# Editing a minibinder against an RlpA family protein

The target is a septal ring lytic transglycosylase of the RlpA family from *Magnetospirillum aberrantis*, possibly a single domain of the protein.

Target sequence: MAVAGLALLSGEIQAGEVARATWYGGAYAGRPTASGEKFDPWAMTAAHPTLPLGTLVEVRRLTKNSRNGEYHSVVVRINDRMPGKAGRIDLSEGAARALRFRDLGGGPVEITPLKLFADAR

Starting binder, 90 residues: MKKLTKKEKEMYRLYRALIDQNKALGEAIYDPDELDPKPTSESVRNLAENILITLVIFAERFGEEKAKETLKELLKEYKKEKKKYRRKRR

Computed backbone of the complex, before any changes:
């Protein structure tokens, strides 16, 4: 492996919480989410077991897209709940499409919460 | 790029998110007939707002000049995608 650089990038890629992503879609369009928003399968949103509703999260795909050789990312807003434990996230269909996960049913991701106004204190 | 700082690696990740979100918006605007479910006008608005808030976060973290550079790159990609979908009308 040419790979000292790649190993460094690989380690940095995995700095956030690793999770298993699934997705849900148009069958749920218009239903209230836990936040009270109506679900729009095209919006960049997700369900999570525990992150506060309204949290913005970078979701970074950890596997290369075999068709174009690229890794993909998306910023989503947590607007819903799902059963389960840490290490899971259930993406809107639109977020899954942006990650090129729709036809794969999901896959491993790194989740990094983003703060608009970090630690101003 | 020889050695990326932690901050530069974070910048690259958000830049990647902007690229992928911009592609999703372009698909929703210019090629909706291949999409299931079909995007609505509200869907397009939600996608655009998502890009805007991501760009605001990017600017807050990495500065206005980097955000401007990123926006220029998004516009170049938009122009390429627009030509690709520039319709088969004459």
């Amino acid at each position: 492996m040419a790979v000292a650089g790649l190993a460094l990038l690989s380690g940095e890629i995995q700095a956030g919480e690793v999770a298993r992503a699934t997705w849900y879609g148009g069958a749920y369009a218009g239903r209230p989410t836990a936040s009270g928003e109506k679900f729009d399968p095209w919006a960049m949103t997700a369900a999570h077991p525990t992150l506060p509703l309204g949290t913005l999260v970078e979701v970074r795909r950890l596997t290369k897209n075999s068709r174009n050789g690229e890794y993909h990312s998306v910023v989503v807003r947590i607007n819903d709940r799902m059963p389960g434990k840490a290490g899971r996230i259930d993406l809107s269909e639109g977020a899954a499409r942006a990650l090129r996960f729709r036809d794969l049913g999901g896959g491993p991701v790194e989740i990094t919460p983003l703060k608009l106004f970090a630690d101003a204190r | 790029m020889k050695k990326l700082t932690k901050k530069e690696k974070e910048m690259y990740r958000l830049y990647r998110a902007l690229i992928d979100q911009n592609k999703a918006l372009g698909e929703a605007i210019y090629d909706p007939d291949e999409l299931d479910p079909k995007p609505t006008s509200e869907s397009v608005r939600n996608l655009a707002e998502n890009i805007l808030i991501t760009l605001v976060i990017f600017a807050e973290r990495f500065g206005e000049e980097k955000a401007k550079e990123t926006l220029k790159e998004l516009l170049k990609e938009y122009k390429k995608e627009k030509k690709k979908y520039r319709r088969k009308r004459r």

The site includes a target loop from Asp40 to Met44, strand residues Glu58, Arg60 and His72 to Val75, and the stretch from Leu114 to Leu116. The binder faces it with two helices and their connecting loop.

All structures and binding outcomes here are computed, and none is measured. Each trial edits the running best, initially the starting binder, and an edit carries forward only where stated.

## Arginine 13 to glutamine

In the binder's first helix, Arg13 forms a salt bridge with target Glu58 and lies against the like-charged Arg60. The edit leaves an equally good binder in the prediction. Gln13 touches only Arg60, so losing the attraction may be offset by losing the repulsion.

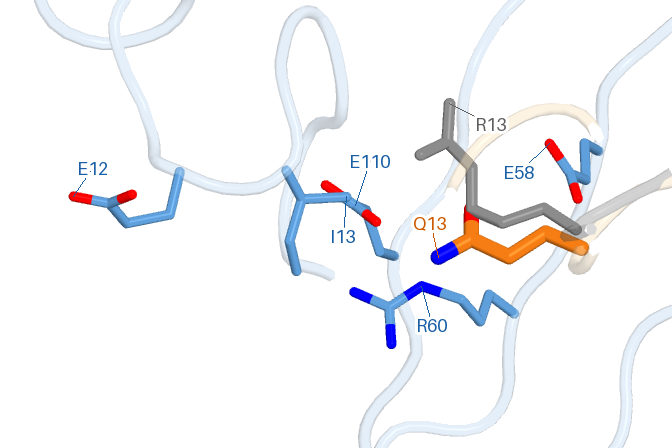
Arginine 13 to glutamine near Glu58 and Arg60, with the old side chain gray, the new one orange and target residues blue. Each close-up shows one of several predicted models, with close polar atoms joined by dashes; the discussion ignores those that don't recur across predictions.

## Leucine 47 to tryptophan

Leu47, in the binder's second helix, rests on target Trp42 and Met44. For this binder, tryptophan is predicted to hinder binding. It keeps both partners, but the binder's loop loses contacts with target Glu93, Arg97 and Arg102. The larger ring may fit poorly, though the contacts do not settle this.

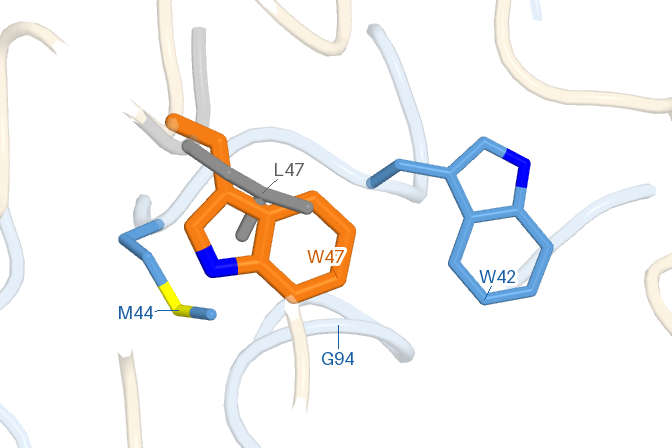
Leucine 47 to tryptophan beside target Trp42 and Met44.

## Valine 56 to isoleucine

Binder Val56, in the second helix, grazes target Leu116. The thing to know about isoleucine here is that it leaves the modelled interaction essentially alone. It meets Leu116 more fully, apparently too small a gain to matter.

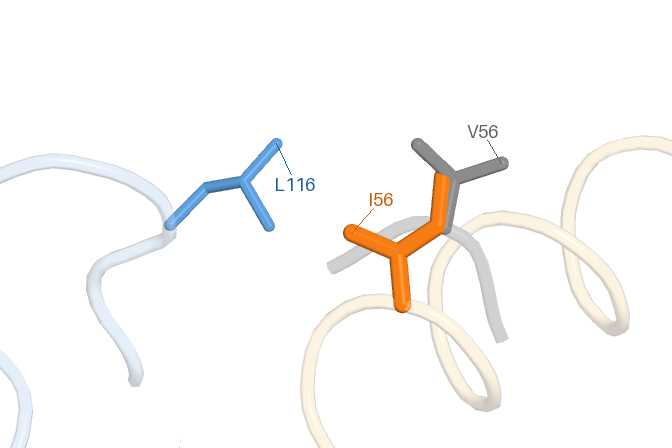
Valine 56 to isoleucine beside target Leu116.

## Arginine 16 to valine

From the first helix, binder Arg16 makes a salt bridge with target Glu70, hydrogen bonds to the Tyr71 backbone and leans on His72. With valine in place, predicted binding is about the same as for the running best. Val16 lies against His72 and Ser73, suggesting that arginine's polar contacts bring little net benefit.

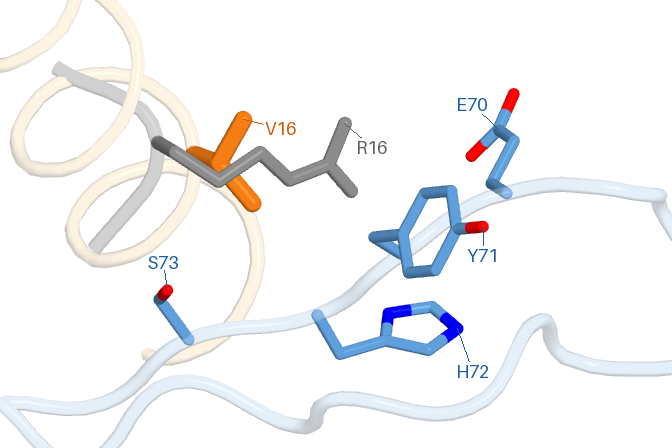
Arginine 16 to valine near target Glu70, Tyr71, His72 and Ser73.

## Glutamate 60 to tryptophan

Binder Glu60, in the second helix, only brushes target Leu116. Tryptophan leaves the binder about as good by prediction. The ring merely skims target Gly11 and Leu116, so it probably buries little surface.

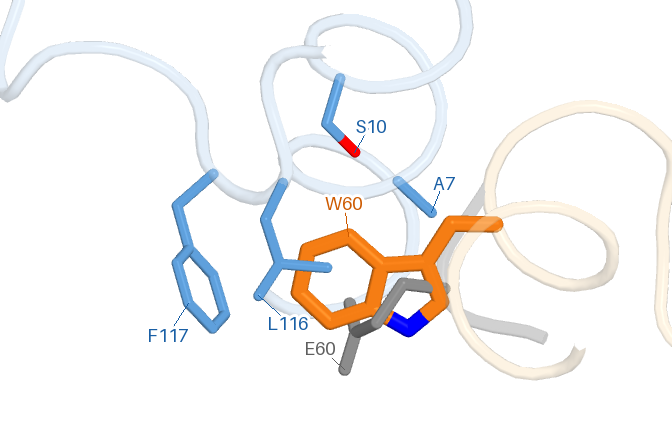
Glutamate 60 to tryptophan near target Leu116 and Phe117.

## Arginine 16 to aspartate

This edit reverses the charge of binder Arg16, which contacts target Glu70, Tyr71 and His72. For this binder, aspartate hinders predicted binding. Asp16 scarcely reaches Tyr71 and Ser73, and binder Arg61 loses its hydrogen bond to the target Lys115 backbone. Since valine is tolerated, the likely trouble is a negative charge near Glu70.

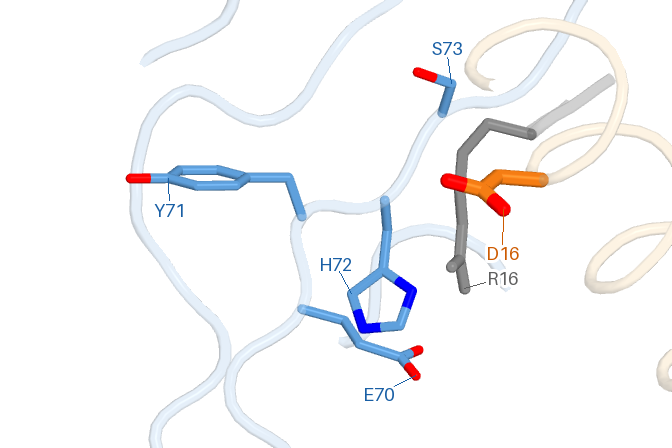
Arginine 16 to aspartate near target Glu70, Tyr71, His72 and Ser73.

## Glutamate 42 to methionine

Binder Glu42, early in the second helix, has only glancing contact with target Asp40. Methionine is expected to leave the interaction much as it is. Its contact is just as marginal, which suggests a peripheral position.

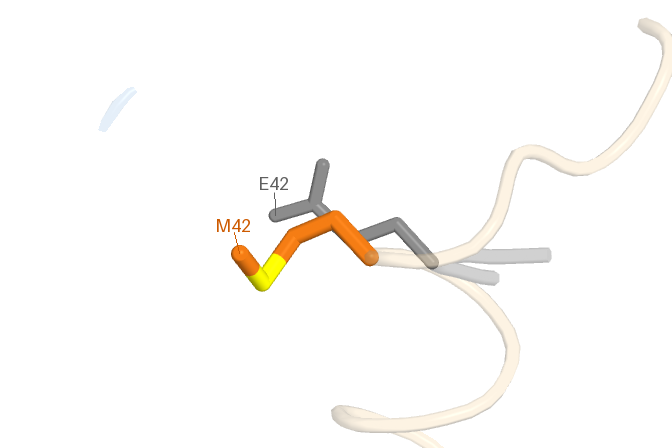
Glutamate 42 to methionine, with no target residue near enough to be drawn.

## Serine 43 to alanine

Binder Ser43, also in the second helix, hydrogen bonds to target Asp40 and sits against Trp42. With alanine in place, predicted binding is far weaker than for the running best. No reliable bound arrangement emerges, so new contacts cannot be read. Alanine lacks only the hydroxyl, pointing to the Asp40 hydrogen bond as an anchor.

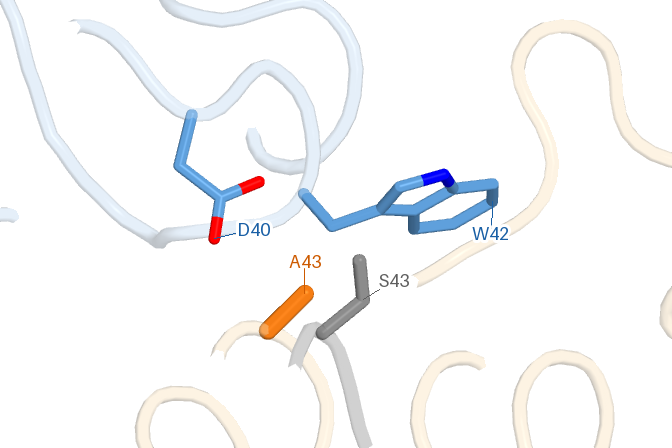
Serine 43 to alanine beside target Asp40 and Trp42.

## Alanine 17 to tyrosine

In the first helix, binder Ala17 lies against target Ser73 and Val74. Tyrosine leaves a much weaker binder in the model. It reaches target Met44, Val74, Val75 and Ala98 and hydrogen bonds to the Val75 backbone. However, binder Arg13 loses target Glu58, and binder Gln21 loses Val74. The ring probably forces the helix out of a close fit, at a cost its added contacts cannot repay.

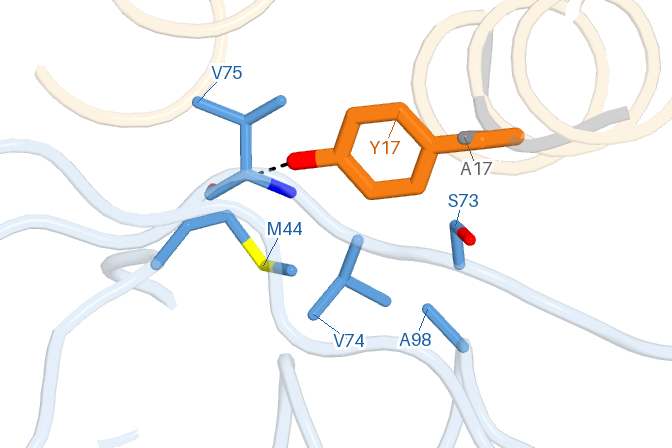
Alanine 17 to tyrosine near target Met44, Ser73, Val74, Val75 and Ala98, with the old binder overlaid on the new pose.

## Proline 39 to phenylalanine

Pro39, in the binder's loop, rests on target Trp42. For this binder, phenylalanine is computed to hinder binding. It still meets Trp42, but binder Leu35 no longer does, and the backbone of binder Asp36 loses its bonds to target Arg97 and Arg102. Proline's rigidity may help shape the loop.

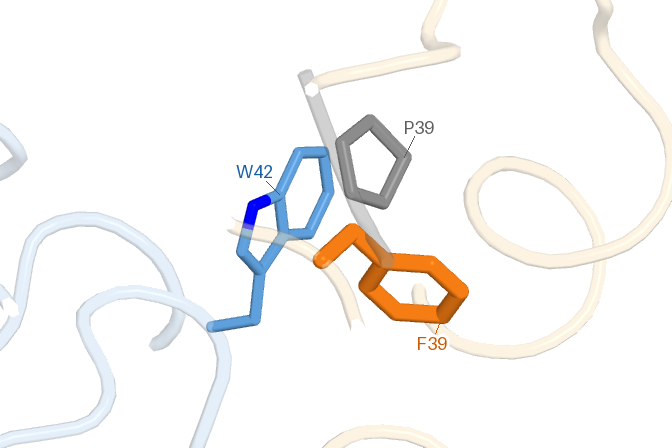
Proline 39 to phenylalanine beside target Trp42.

## Arginine 61 to alanine

Binder Arg61, in the second helix, hydrogen bonds to the backbone of target Lys115. The thing to know about alanine here is that it leaves the predicted interaction about the same. Ala61 makes no lasting target contact, so that bond appears dispensable.

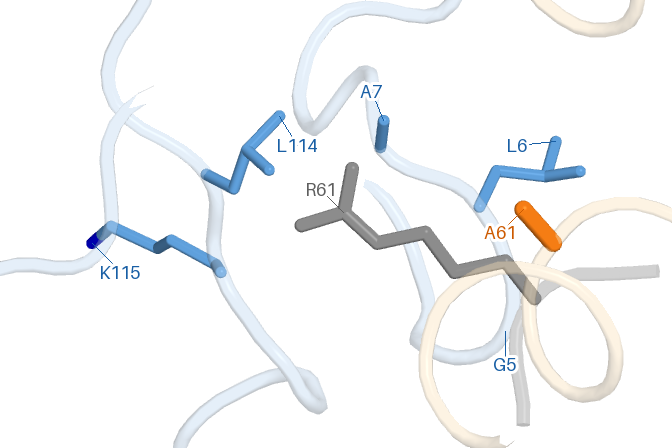
Arginine 61 to alanine near target Leu114 and Lys115.

## Arginine 16 to serine

Binder Arg16 still engages target Glu70, Tyr71 and His72. With serine in place, predicted binding is stronger than for the running best, and the edit carries forward.

Ser16 only grazes Tyr71 and His72. Binder Glu27 gains a salt bridge with target Arg97 as the loop gives up several contacts, but the same exchange accompanies glutamine 13 without benefit. The contacts therefore leave the gain unexplained. A small, uncharged polar group may suit this strand edge better than arginine, valine or aspartate.

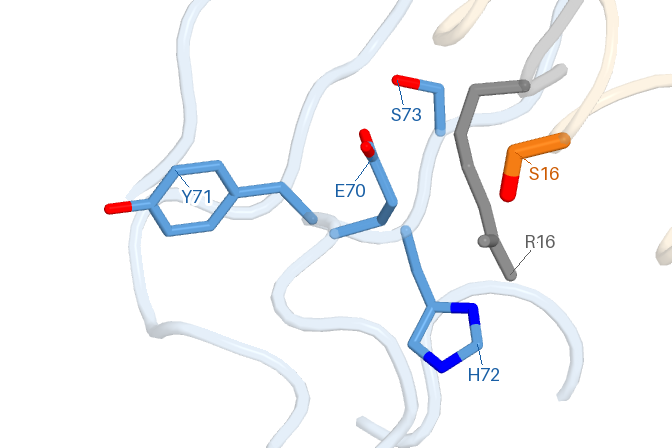
Arginine 16 to serine near target Glu70, Tyr71, His72 and Ser73.

## Aspartate 36 to asparagine

In the running best, the binder's loop residue Asp36 lightly touches target Trp42 and Glu93. Asparagine leaves an equally good binder by prediction. It adds only a faint contact with target Gly26, so charge seems unimportant here.

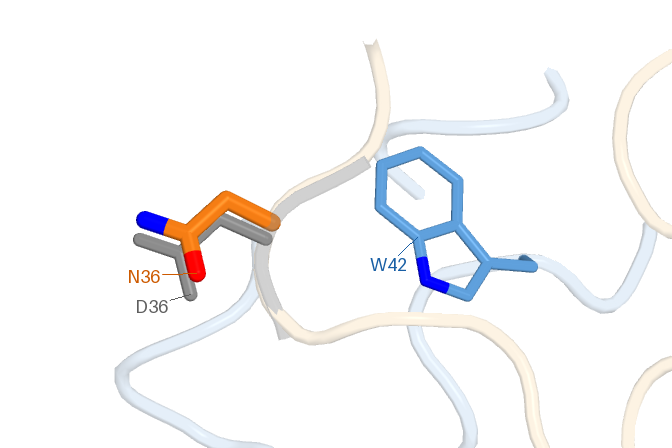
Aspartate 36 to asparagine near target Trp42.

## Aspartate 20 to asparagine

Binder Asp20, in the first helix, now hydrogen bonds to target His72 and forms a salt bridge with Arg100. For this binder, asparagine helps predicted binding, and it joins serine 16 in the running best.

Asn20 trades those contacts for a hydrogen bond to the target Ser73 backbone. Binder Tyr12, Arg13 and Ser16 settle against target Tyr71, while binder Gln21 leaves Val74. An amide can donate a hydrogen bond to a backbone carbonyl, which charged aspartate cannot, and this may seat the helix better.

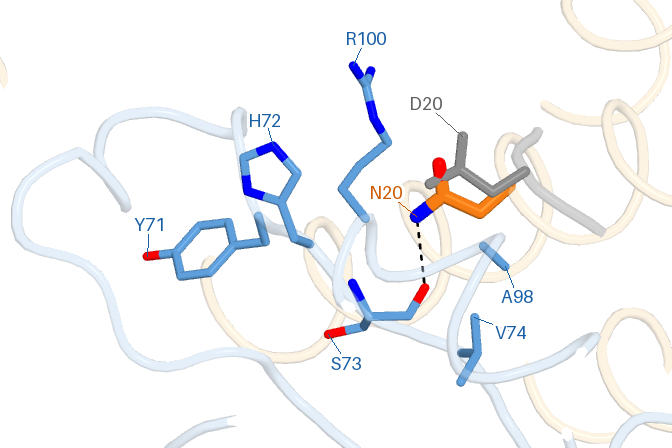
Aspartate 20 to asparagine near target His72, Ser73 and Arg100.

## Serine 43 to asparagine

Binder Ser43 retains its hydrogen bond to target Asp40 and its contact with Trp42. Asparagine here weakens the modelled interaction. Both contacts survive, but binder Pro37 loses target Gly26, and binder Asn46 loses target Ala43. Taken with alanine, this suggests that the position needs both a hydrogen bond donor and small size.

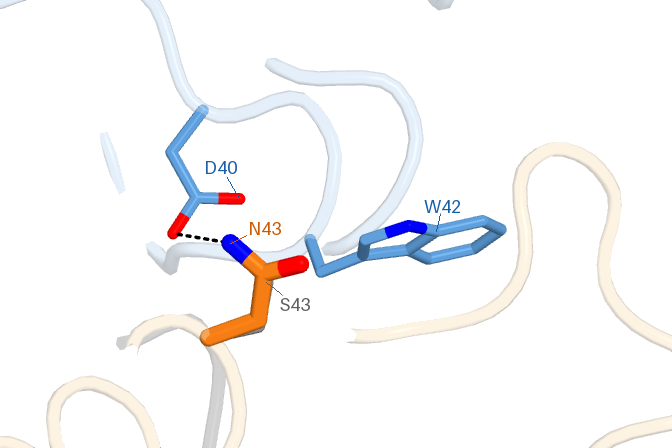
Serine 43 to asparagine beside target Asp40 and Trp42.

## Tyrosine 12 to alanine

Binder Tyr12, in the first helix, lies against target Tyr71. With alanine in place, computed binding is about the same as for the running best. Ala12 still touches Tyr71, so the binder's ring probably adds little.

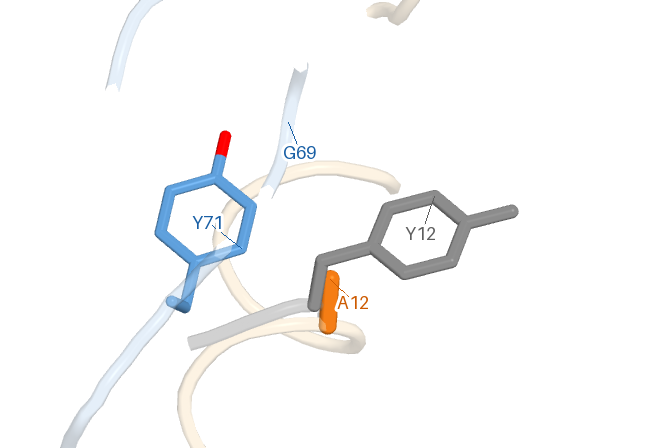
Tyrosine 12 to alanine near target Gly69 and Tyr71.

## Alanine 24 to valine

Also in the first helix, binder Ala24 just reaches target Met44. Valine leaves a binder of similar predicted strength. It contacts target Trp42, Met44, Arg97 and Ala98, but binder Glu27 and Leu35 both lose Arg97. The gains and losses may cancel.

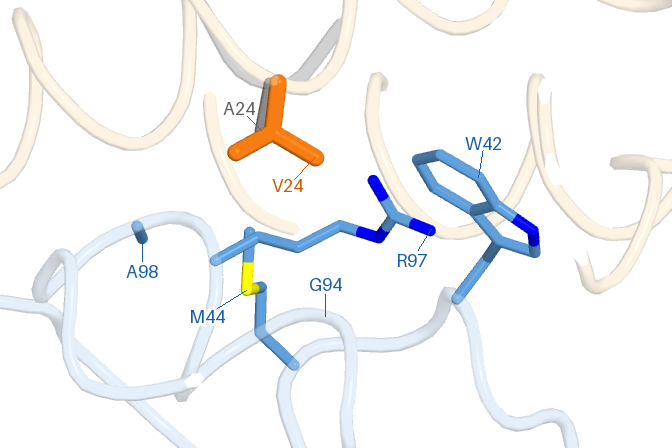
Alanine 24 to valine among target Trp42, Met44, Arg97 and Ala98.

## Glutamate 60 to leucine

Binder Glu60 still only skims target Leu116. For this binder, leucine is predicted to be binding-neutral. Like tryptophan, it makes only slight contact, probably because the position lies at the rim.

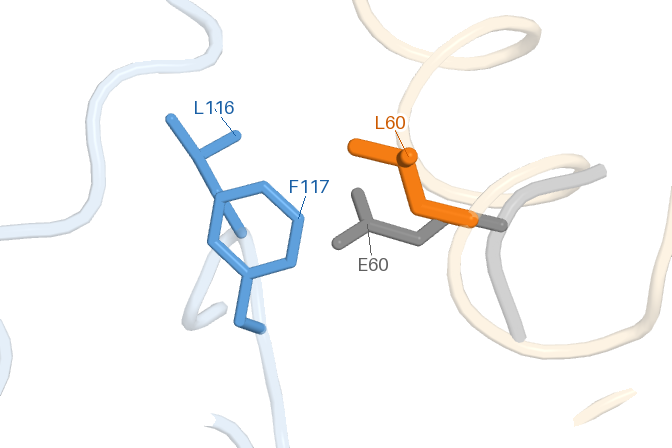
Glutamate 60 to leucine near target Leu116 and Phe117.

## The best design

The best design carries arginine 16 to serine and aspartate 20 to asparagine. It is predicted to bind better than the start, with a confidently modelled interface.

Final sequence: MKKLTKKEKEMYRLYSALINQNKALGEAIYDPDELDPKPTSESVRNLAENILITLVIFAERFGEEKAKETLKELLKEYKKEKKKYRRKRR

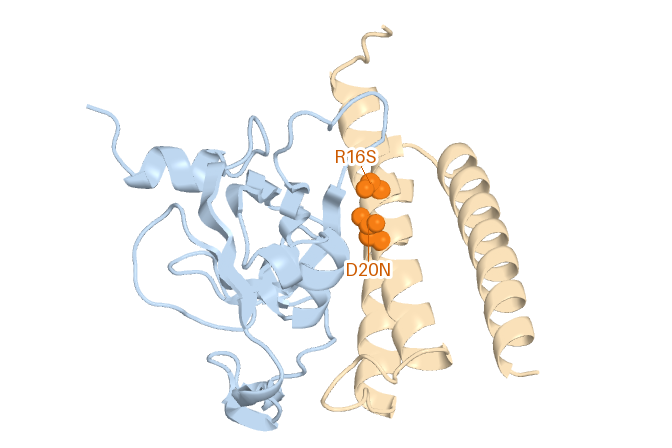
The final complex, with the target pale blue, the binder pale orange and the changed side chains as orange spheres.

## What this target wants from a binder

Along the target strand, the predictions favor small or uncharged polar side chains. Binder Ser16, Asn20 and Gln21 hydrogen bond to the backbone at target Tyr71, Ser73 and Val75, while binder Ala17 allows a close approach.

At the target loop, they favor binder Ser43 for bonding to Asp40, Pro39 against Trp42, and a moderately sized hydrophobic residue, Leu47, against Met44. Binder Asn46 and Asn50 add hydrogen bonds, and Ile53 and Ile57 cover target Leu116, though none of these four is tested.

The predictions disfavor aromatic bulk at binder positions 17, 39 and 47, aspartate at 16, and both alanine and asparagine at 43. Positions 12, 13, 24, 36, 42, 56, 60 and 61 tolerate the substitutions tried without clear gain. Close fit and well-placed hydrogen bonds appear to matter more here than extra contacts or salt bridges.